# Shaping a minibinder against a multidrug transporter

Our target is a multidrug transporter from Lactobacillaceae, or possibly one domain of it: MNNISKSDWQLFNKLLPEWQERYMNRLNQEYKRILDGDGSAANKFWKLEKRIKADRKSPGVIVEASRRSMFQILLQLISEKVITDEDLNGFSEELRDMINDVVK

Our starting design is an 89-residue minibinder: SDNYAGLTPEQIELEKEQDQRMIAFLKKLIPEAERAIARLRRNIATGKNGGGEILTPEQRAAAIVRNKRNIKNLQGIIVDLKERIKELQ

Structure prediction before any mutation:
């Protein structure tokens, strides 16, 4: 998206690490529940390994972003519930309108 | 300008898996955007307004202008989504 403003791109770069930290804290709580759940130690170990392997594919854990890819990454973060509408309050009306056009 | 140079085989595999996750997501978004365009075109053609609001002729004309703008934006988004999929494949 060549229409991404410089201010929106700068805000995204500021917020993305904060969103990822919040999301990974949420994931860590889920991992604790896996380890605290039923099953043998081996079953829990391999269930956790499988879960982490899946979660690391999410942009909420790690992503290489560019101004061109920012819009698609935002849509994916919303779809995966890493962020909500409230997290976008500081972004331009134009960007929020485009997001709403696609996901509403 | 970073590419796969300097990455371990495991890091390369992760990036490929992230790309496939993104491709699948973008492919799901395209038909959703197409359905949104279809709804907006129908609303323009039928003269329907959002909700139960009573609108003046001027307000109705403004809604049509807004809907046409939104269609143009969605069409551009669809082109960008398709281009991004090609780049990731």
């Amino acid at each position: 998206m060549n229409n991404i403003s410089k201010s929106d791109w700068q805000l995204f770069n500021k917020l993305l690490p904060e969103w990822q930290e919040r999301y990974m804290n949420r994931l860590n709580q889920e991992y604790k529940r896996i380890l605290d759940g039923d099953g043998s130690a081996a079953n829990k170990f391999w269930k956790l390994e499988k879960r982490i392997k899946a979660d690391r594919k999410s942009p909420g854990v790690i992503v290489e972003a560019s101004r061109r890819s920012m819009f698609q990454i935002l849509l994916q973060l919303i779809s995966e519930k890493v962020i909500t509408d409230e997290d976008l309050n500081g972004f331009s009306e134009e960007l929020r309108d485009m997001i709403n056009d696609v996901v509403k | 300008s970073d590419n796969y140079a300097g990455l371990t085989p495991e890091q390369i595999e992760l990036e490929k898996e992230q790309d496939q996750r993104m491709i699948a997501f973008l492919k799901k978004l395209i038909p959703e955007a197409e359905r949104a365009i279809a709804r907006l075109r129908r609303n323009i053609a039928t003269g329907k307004n959002g909700g139960g609001e009573i609108l003046t002729p001027e307000q109705r004309a403004a809604a049509i202008v807004r809907n046409k703008r939104n269609i143009k934006n969605l069409q551009g988004i669809i082109v960008d989504l398709k281009e991004r999929i090609k780049e990731l494949q």

Let's begin with the site, which is mostly helical. The binder's first helix runs past target R56, K57 and I62, then lays hydrophobic side chains against target Q72, L75 and Q76. Its second helix meets target M1, R68, F71, D101 and V102.

Every structure and binding effect I describe is a model's prediction, not an experimental finding. At each step we make one or more swaps in the best binder so far, which I'll call the incumbent, and compare the two.

## Around target R68, K57 and V102

We open with R to Q at position 84, and predicted affinity shows no real departure from the incumbent. On the second helix, the arginine only grazes target S69 and Q72, while glutamine makes a hydrogen bond to that Q72. A new hydrogen bond can simply replace one with water, which may be why it buys so little. We keep R84.

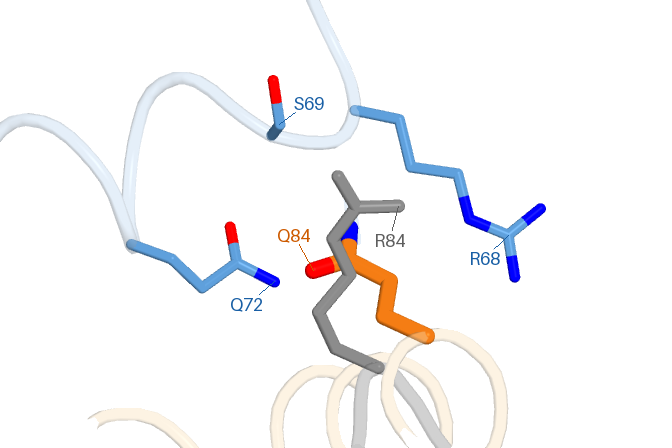
R to Q at position 84 near target R68, S69 and Q72, with the old side chain gray, the new one orange and target residues blue. These views use one predicted model apiece and draw its polar contacts as dashes; the text follows the consensus of the predictions, so the two can differ.

Now take the binder carrying D to I at position 80, which is predicted to roughly match the incumbent. This second-helix position trades contact with target M1 for contact with target R68, and binder E83 gains a salt bridge to that arginine. The exchange looks about even, so D80 stays.

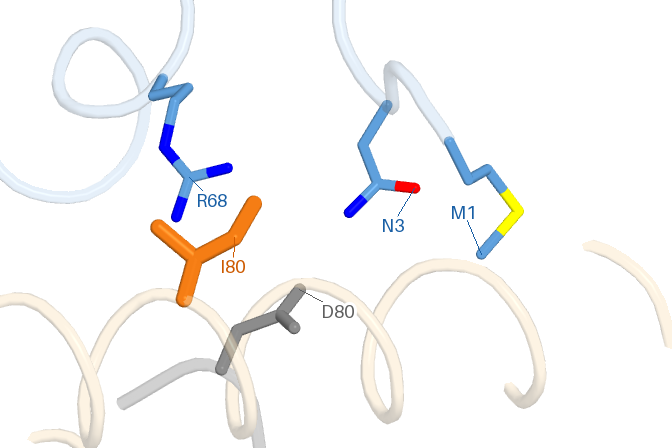
D to I at position 80, with target M1, N3 and R68.

Against the target, the variant with Q to Y at position 18 is computed to perform on par with the incumbent. We're on the first helix, where glutamine rests against target K57 and hydrogen-bonds to the backbone of target I62. Tyrosine keeps the packing and loses the bond. A new salt bridge from binder E17 to target K57 may compensate, but we leave the swap behind.

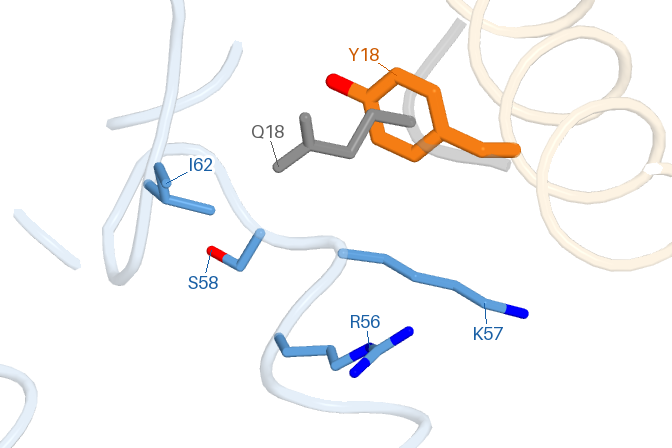
Q to Y at position 18, with target R56, K57, S58 and I62.

If I had to sum up the prediction for E to I at position 32 in a word, it'd be neutral. Further along the first helix, glutamate hardly reaches target V102, whereas isoleucine settles against it. The hydrophobic pairing is sensible, but it isn't enough to displace the starting design.

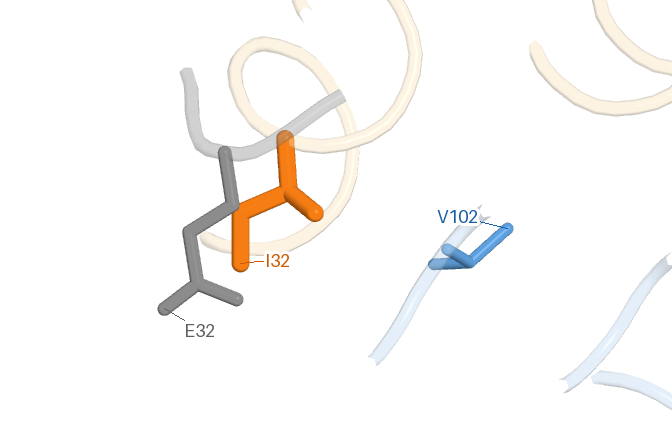
E to I at position 32, with target V102.

The next step combines Q to R at position 18 with E to M at position 32, and the modeled complex suggests much tighter binding than the incumbent's. Where glutamine bonded to the backbone of target I62, arginine lies against that residue and bonds to the backbone of target R56. Methionine gives target V102 a flexible, nonpolar partner. Salt bridges also appear from binder E17 to target K57 and from binder E83 to target R68. We can't divide the credit here, and both swaps enter the new incumbent.

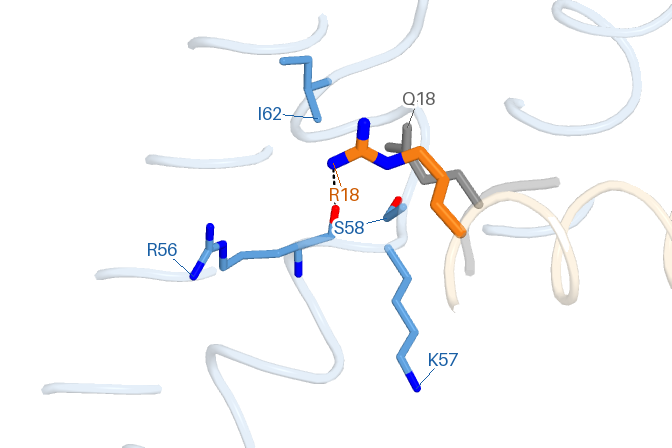
Q to R at position 18, with target R56, K57, S58 and I62.

## The target's N terminus and D101

N to V at position 73: a large predicted impairment. This second-helix asparagine sits against target N3 and M98 and hydrogen-bonds to N3. With valine, the binder can't be placed on the target with any confidence, so I have no new contacts to describe. Losing the amide's hydrogen bond is a plausible cause, and we keep N73.

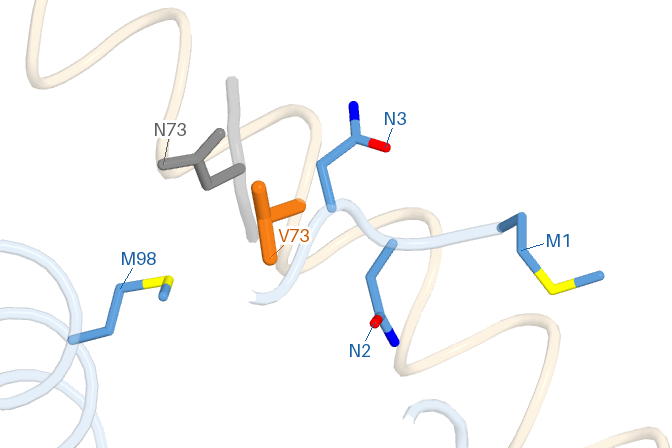
N to V at position 73, with target M1, N2, N3 and M98.

For L to V at position 40, predicted affinity declines steeply from the incumbent. The first-helix leucine leans on target D101, but valine finds no lasting contact, presumably because it is shorter. Far along the helix, binder R18 also comes away from target I62. We hold on to leucine.

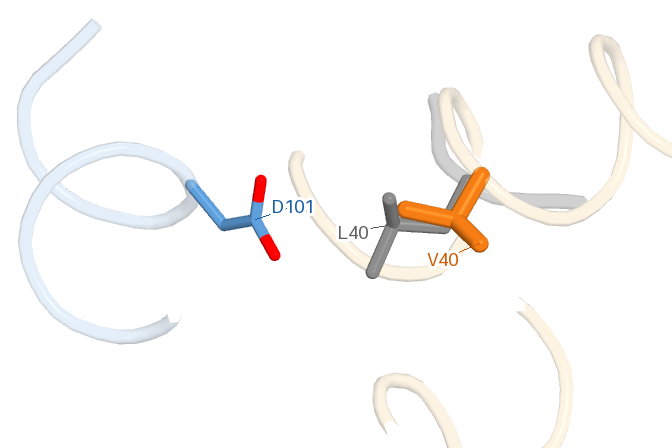
L to V at position 40, with target D101.

Consider instead L to K at position 40, which is expected to underperform the incumbent by a wide margin. Lysine still reaches target D101 and even adds a salt bridge. Elsewhere, though, binder R18 loses its bond to target R56, binder M22 leaves target Q76, and binder D80 loses its salt bridge to target R68. Taking valine and lysine together, I infer that this position needs both reach and nonpolar character. L40 stays.

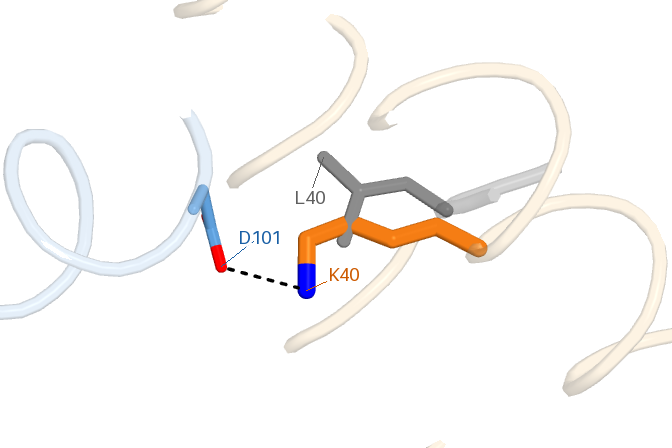
L to K at position 40, with target D101.

## Around target Q76, R56 and K104

With F to I at position 25 and L to R at position 81, the binder is predicted to perform far worse than the incumbent. The first-helix phenylalanine covers target L75 and Q76, and the second-helix leucine touches target Q72. The variant has no reliable bound arrangement. Removing the ring, introducing the charge, or both could be responsible, and we take neither swap.

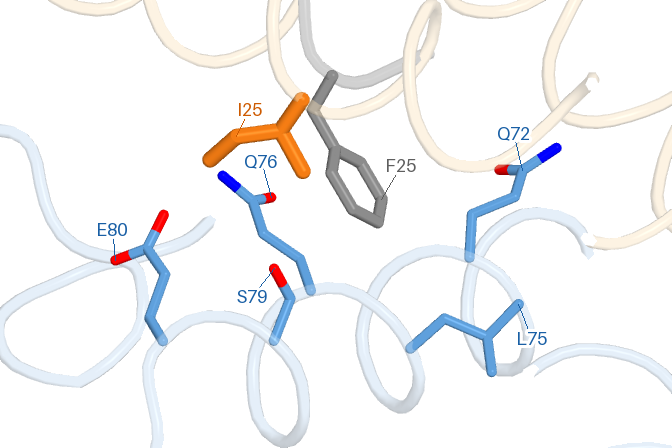
F to I at position 25, with the variant laid onto the earlier design's pose beside target Q72, L75, Q76, S79 and E80.

My one word for the prediction on R to I at position 18 is worse. Isoleucine touches target K57, but gives up arginine's contact with target I62 and its bond to the backbone of target R56. Binder E17 also loses its salt bridge to target K57. Since binder M32 is unchanged, we can say that arginine is preferred to isoleucine in its own right, perhaps for its length and polar tip. We keep it.

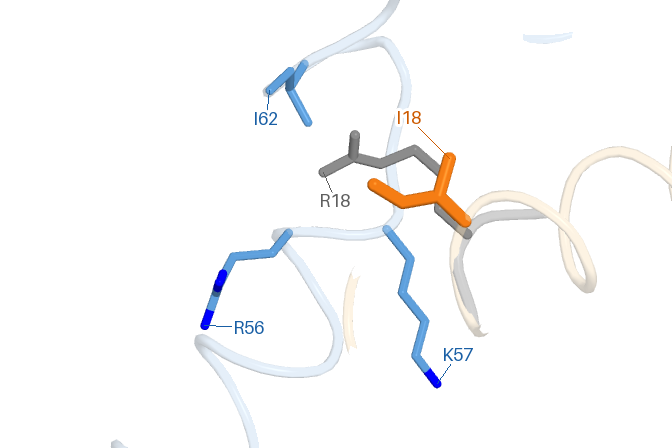
R to I at position 18, with target R56, K57 and I62.

For G to D at position 50, the modeled complex suggests tighter binding than the incumbent's. The glycine sits in a binder loop and has no consistent partner on the target. Aspartate reaches target K104 and forms a salt bridge, while binder R39 gains one with target D101. The new carboxylate also lies near that negative D101, but the attractions apparently outweigh the repulsion. D50 joins the incumbent.

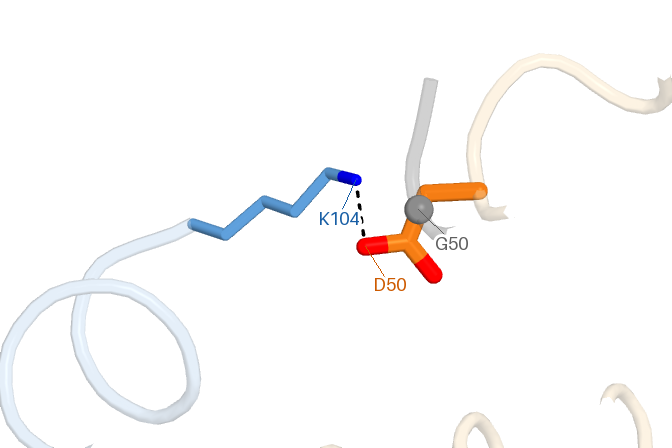
G to D at position 50, with target K104.

F to S at position 25: a probable impairment, according to the model. Phenylalanine spreads across target L75, Q76 and S79, whereas serine offers just a hydrogen bond to Q76. Contacts from binder E17 and R18 are lost as well. A small polar group seems a poor substitute for that broad surface, so F25 remains.

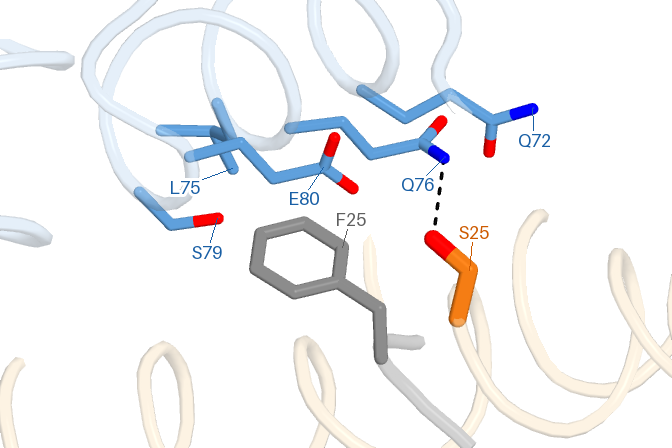
F to S at position 25, with target Q72, L75, Q76, S79 and E80.

With L to F at position 29, computed affinity falls below the incumbent's. Both side chains contact target L75, so the ring finds no new partner. Further back on the same helix, binder R18 loses its bond to target R56, and binder R21 lets go of target S58 and E80. I suspect the extra bulk nudges the helix out of place. We stay with leucine.

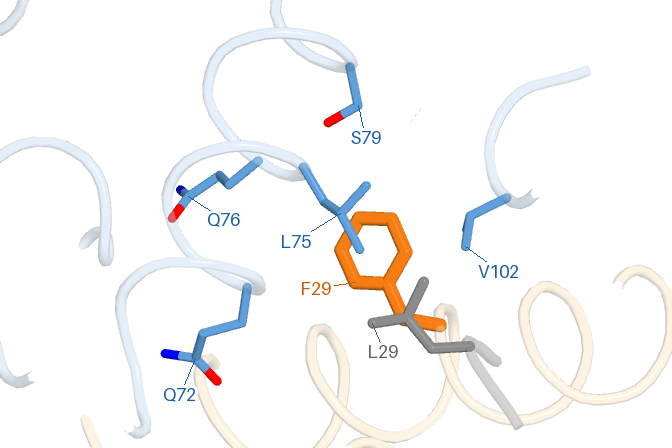
L to F at position 29, with target Q72, L75, Q76, S79 and V102.

Next comes the binder carrying R to H at position 39, which is predicted to fall far short of the incumbent. From the first helix, arginine makes a salt bridge with target D101, bonds to its backbone and lies against target K104. Histidine, shorter and mostly uncharged, sustains none of this, and binder R66 loses its own bridge to target D101. Reach and charge probably both matter, and we keep R39.

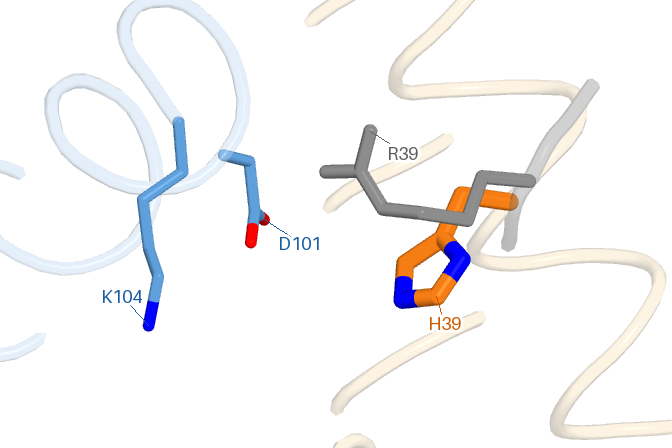
R to H at position 39, with target D101 and K104.

## Along the target helix from F71 to E80

The variant with I to V at position 77 performs about level with the incumbent in the model. On the second helix, isoleucine contacts target F71 and M98, while valine contacts target F71 and M1. Either branched hydrophobic residue seems adequate, and I77 stays.

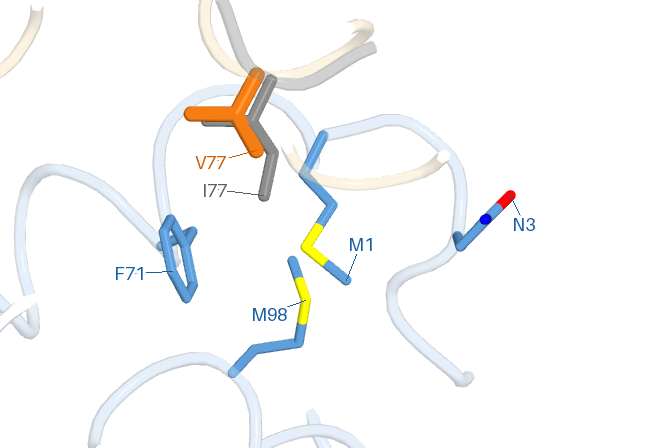
I to V at position 77, with target M1, N3, F71 and M98.

In a word, the prediction for L to T at position 81 is better. Leucine simply rests against target Q72, while threonine hydrogen-bonds to it. A small polar residue may suit that amide at this spot, even though binder M22 loses contact with target Q76. Recall that bonding to target Q72 from position 84 brought no gain, so placement probably counts. We carry T81 forward.

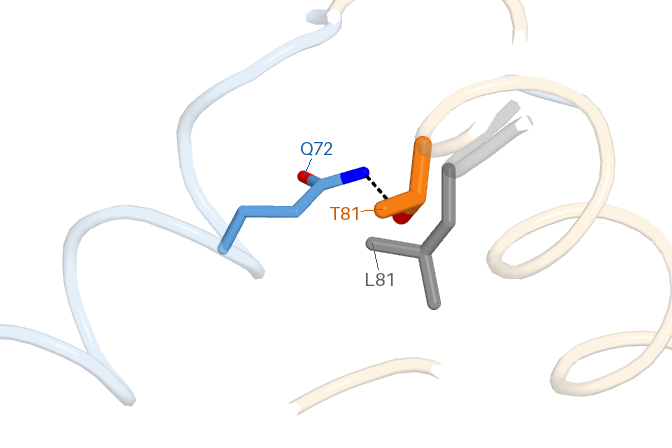
L to T at position 81, with target Q72.

Pair E to K at position 17 with F to M at position 25, and the modeled complex suggests much looser binding than the incumbent's. Glutamate forms a salt bridge with target R56 and touches target K57. Lysine holds neither, as we might expect beside positive charges. Methionine keeps target Q76 and picks up Q72, but abandons the ring's contacts with target L75 and S79. Either swap could be costly, and both are dropped.

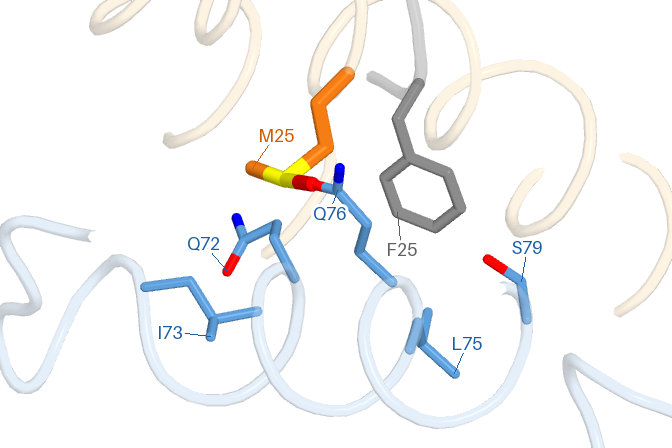
F to M at position 25, with target Q72, I73, L75, Q76 and S79.

R to F at position 21, together with F to L at position 25: a large computed impairment. Arginine bonds to the backbone of target A54 and pairs with target E80. Phenylalanine can do neither, and lies against target R56, K57 and I62. Leucine meets target P59 and Q76, with a backbone hydrogen bond to the latter, but leaves target L75 and S79. Binder R18 turns toward target E64, suggesting that the first helix sits differently. We can't separate the swaps' effects, and the incumbent stands.

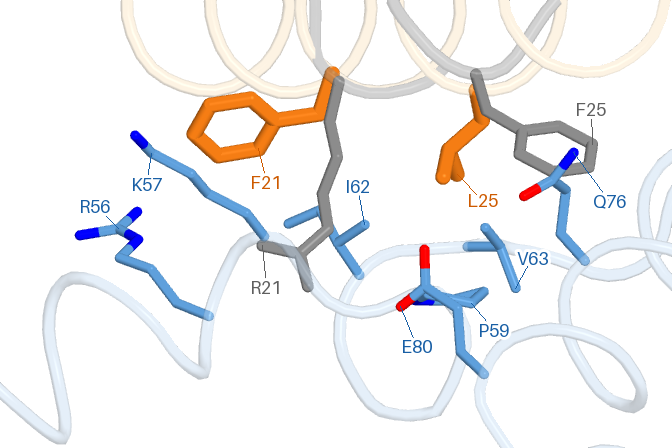
R to F at position 21 and F to L at position 25, with the old binder laid onto the new pose beside target R56, K57, P59, I62, V63, Q76 and E80.

## The whole interface

The best design carries Q to R at position 18, E to M at position 32, G to D at position 50 and L to T at position 81. It is predicted to bind far better than the start, and here is its sequence: SDNYAGLTPEQIELEKERDQRMIAFLKKLIPMAERAIARLRRNIATGKNDGGEILTPEQRAAAIVRNKRNIKNLQGIIVDTKERIKELQ

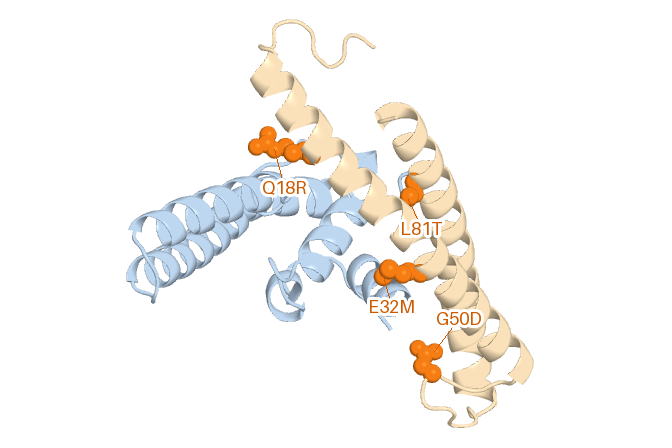
The whole final complex, with the target pale blue, the binder pale orange and the side chains that differ from the start as orange spheres.

So what does this target want? Around its R56, K57 and E80, the predictions favor arginine at binder position 18, alongside E17 and R21, although those two were changed only in combination with other swaps. Against target L75 and Q76, they favor phenylalanine at position 25 and leucine over a bulkier ring at 29. Methionine at 32 covers target V102, though its separate contribution is unknown.

Around target D101 and K104, the predictions favor a long positive side chain at 39, leucine at 40 and an acid at 50. On the second helix, they favor asparagine at 73 for target N3 and threonine at 81 for target Q72, with some latitude at 77, 80 and 84. They argue against shortening the side chains at 39 and 40, removing the amide at 73, or trading well-fitted hydrophobic packing at 25 or 40 for a hydrogen bond or salt bridge.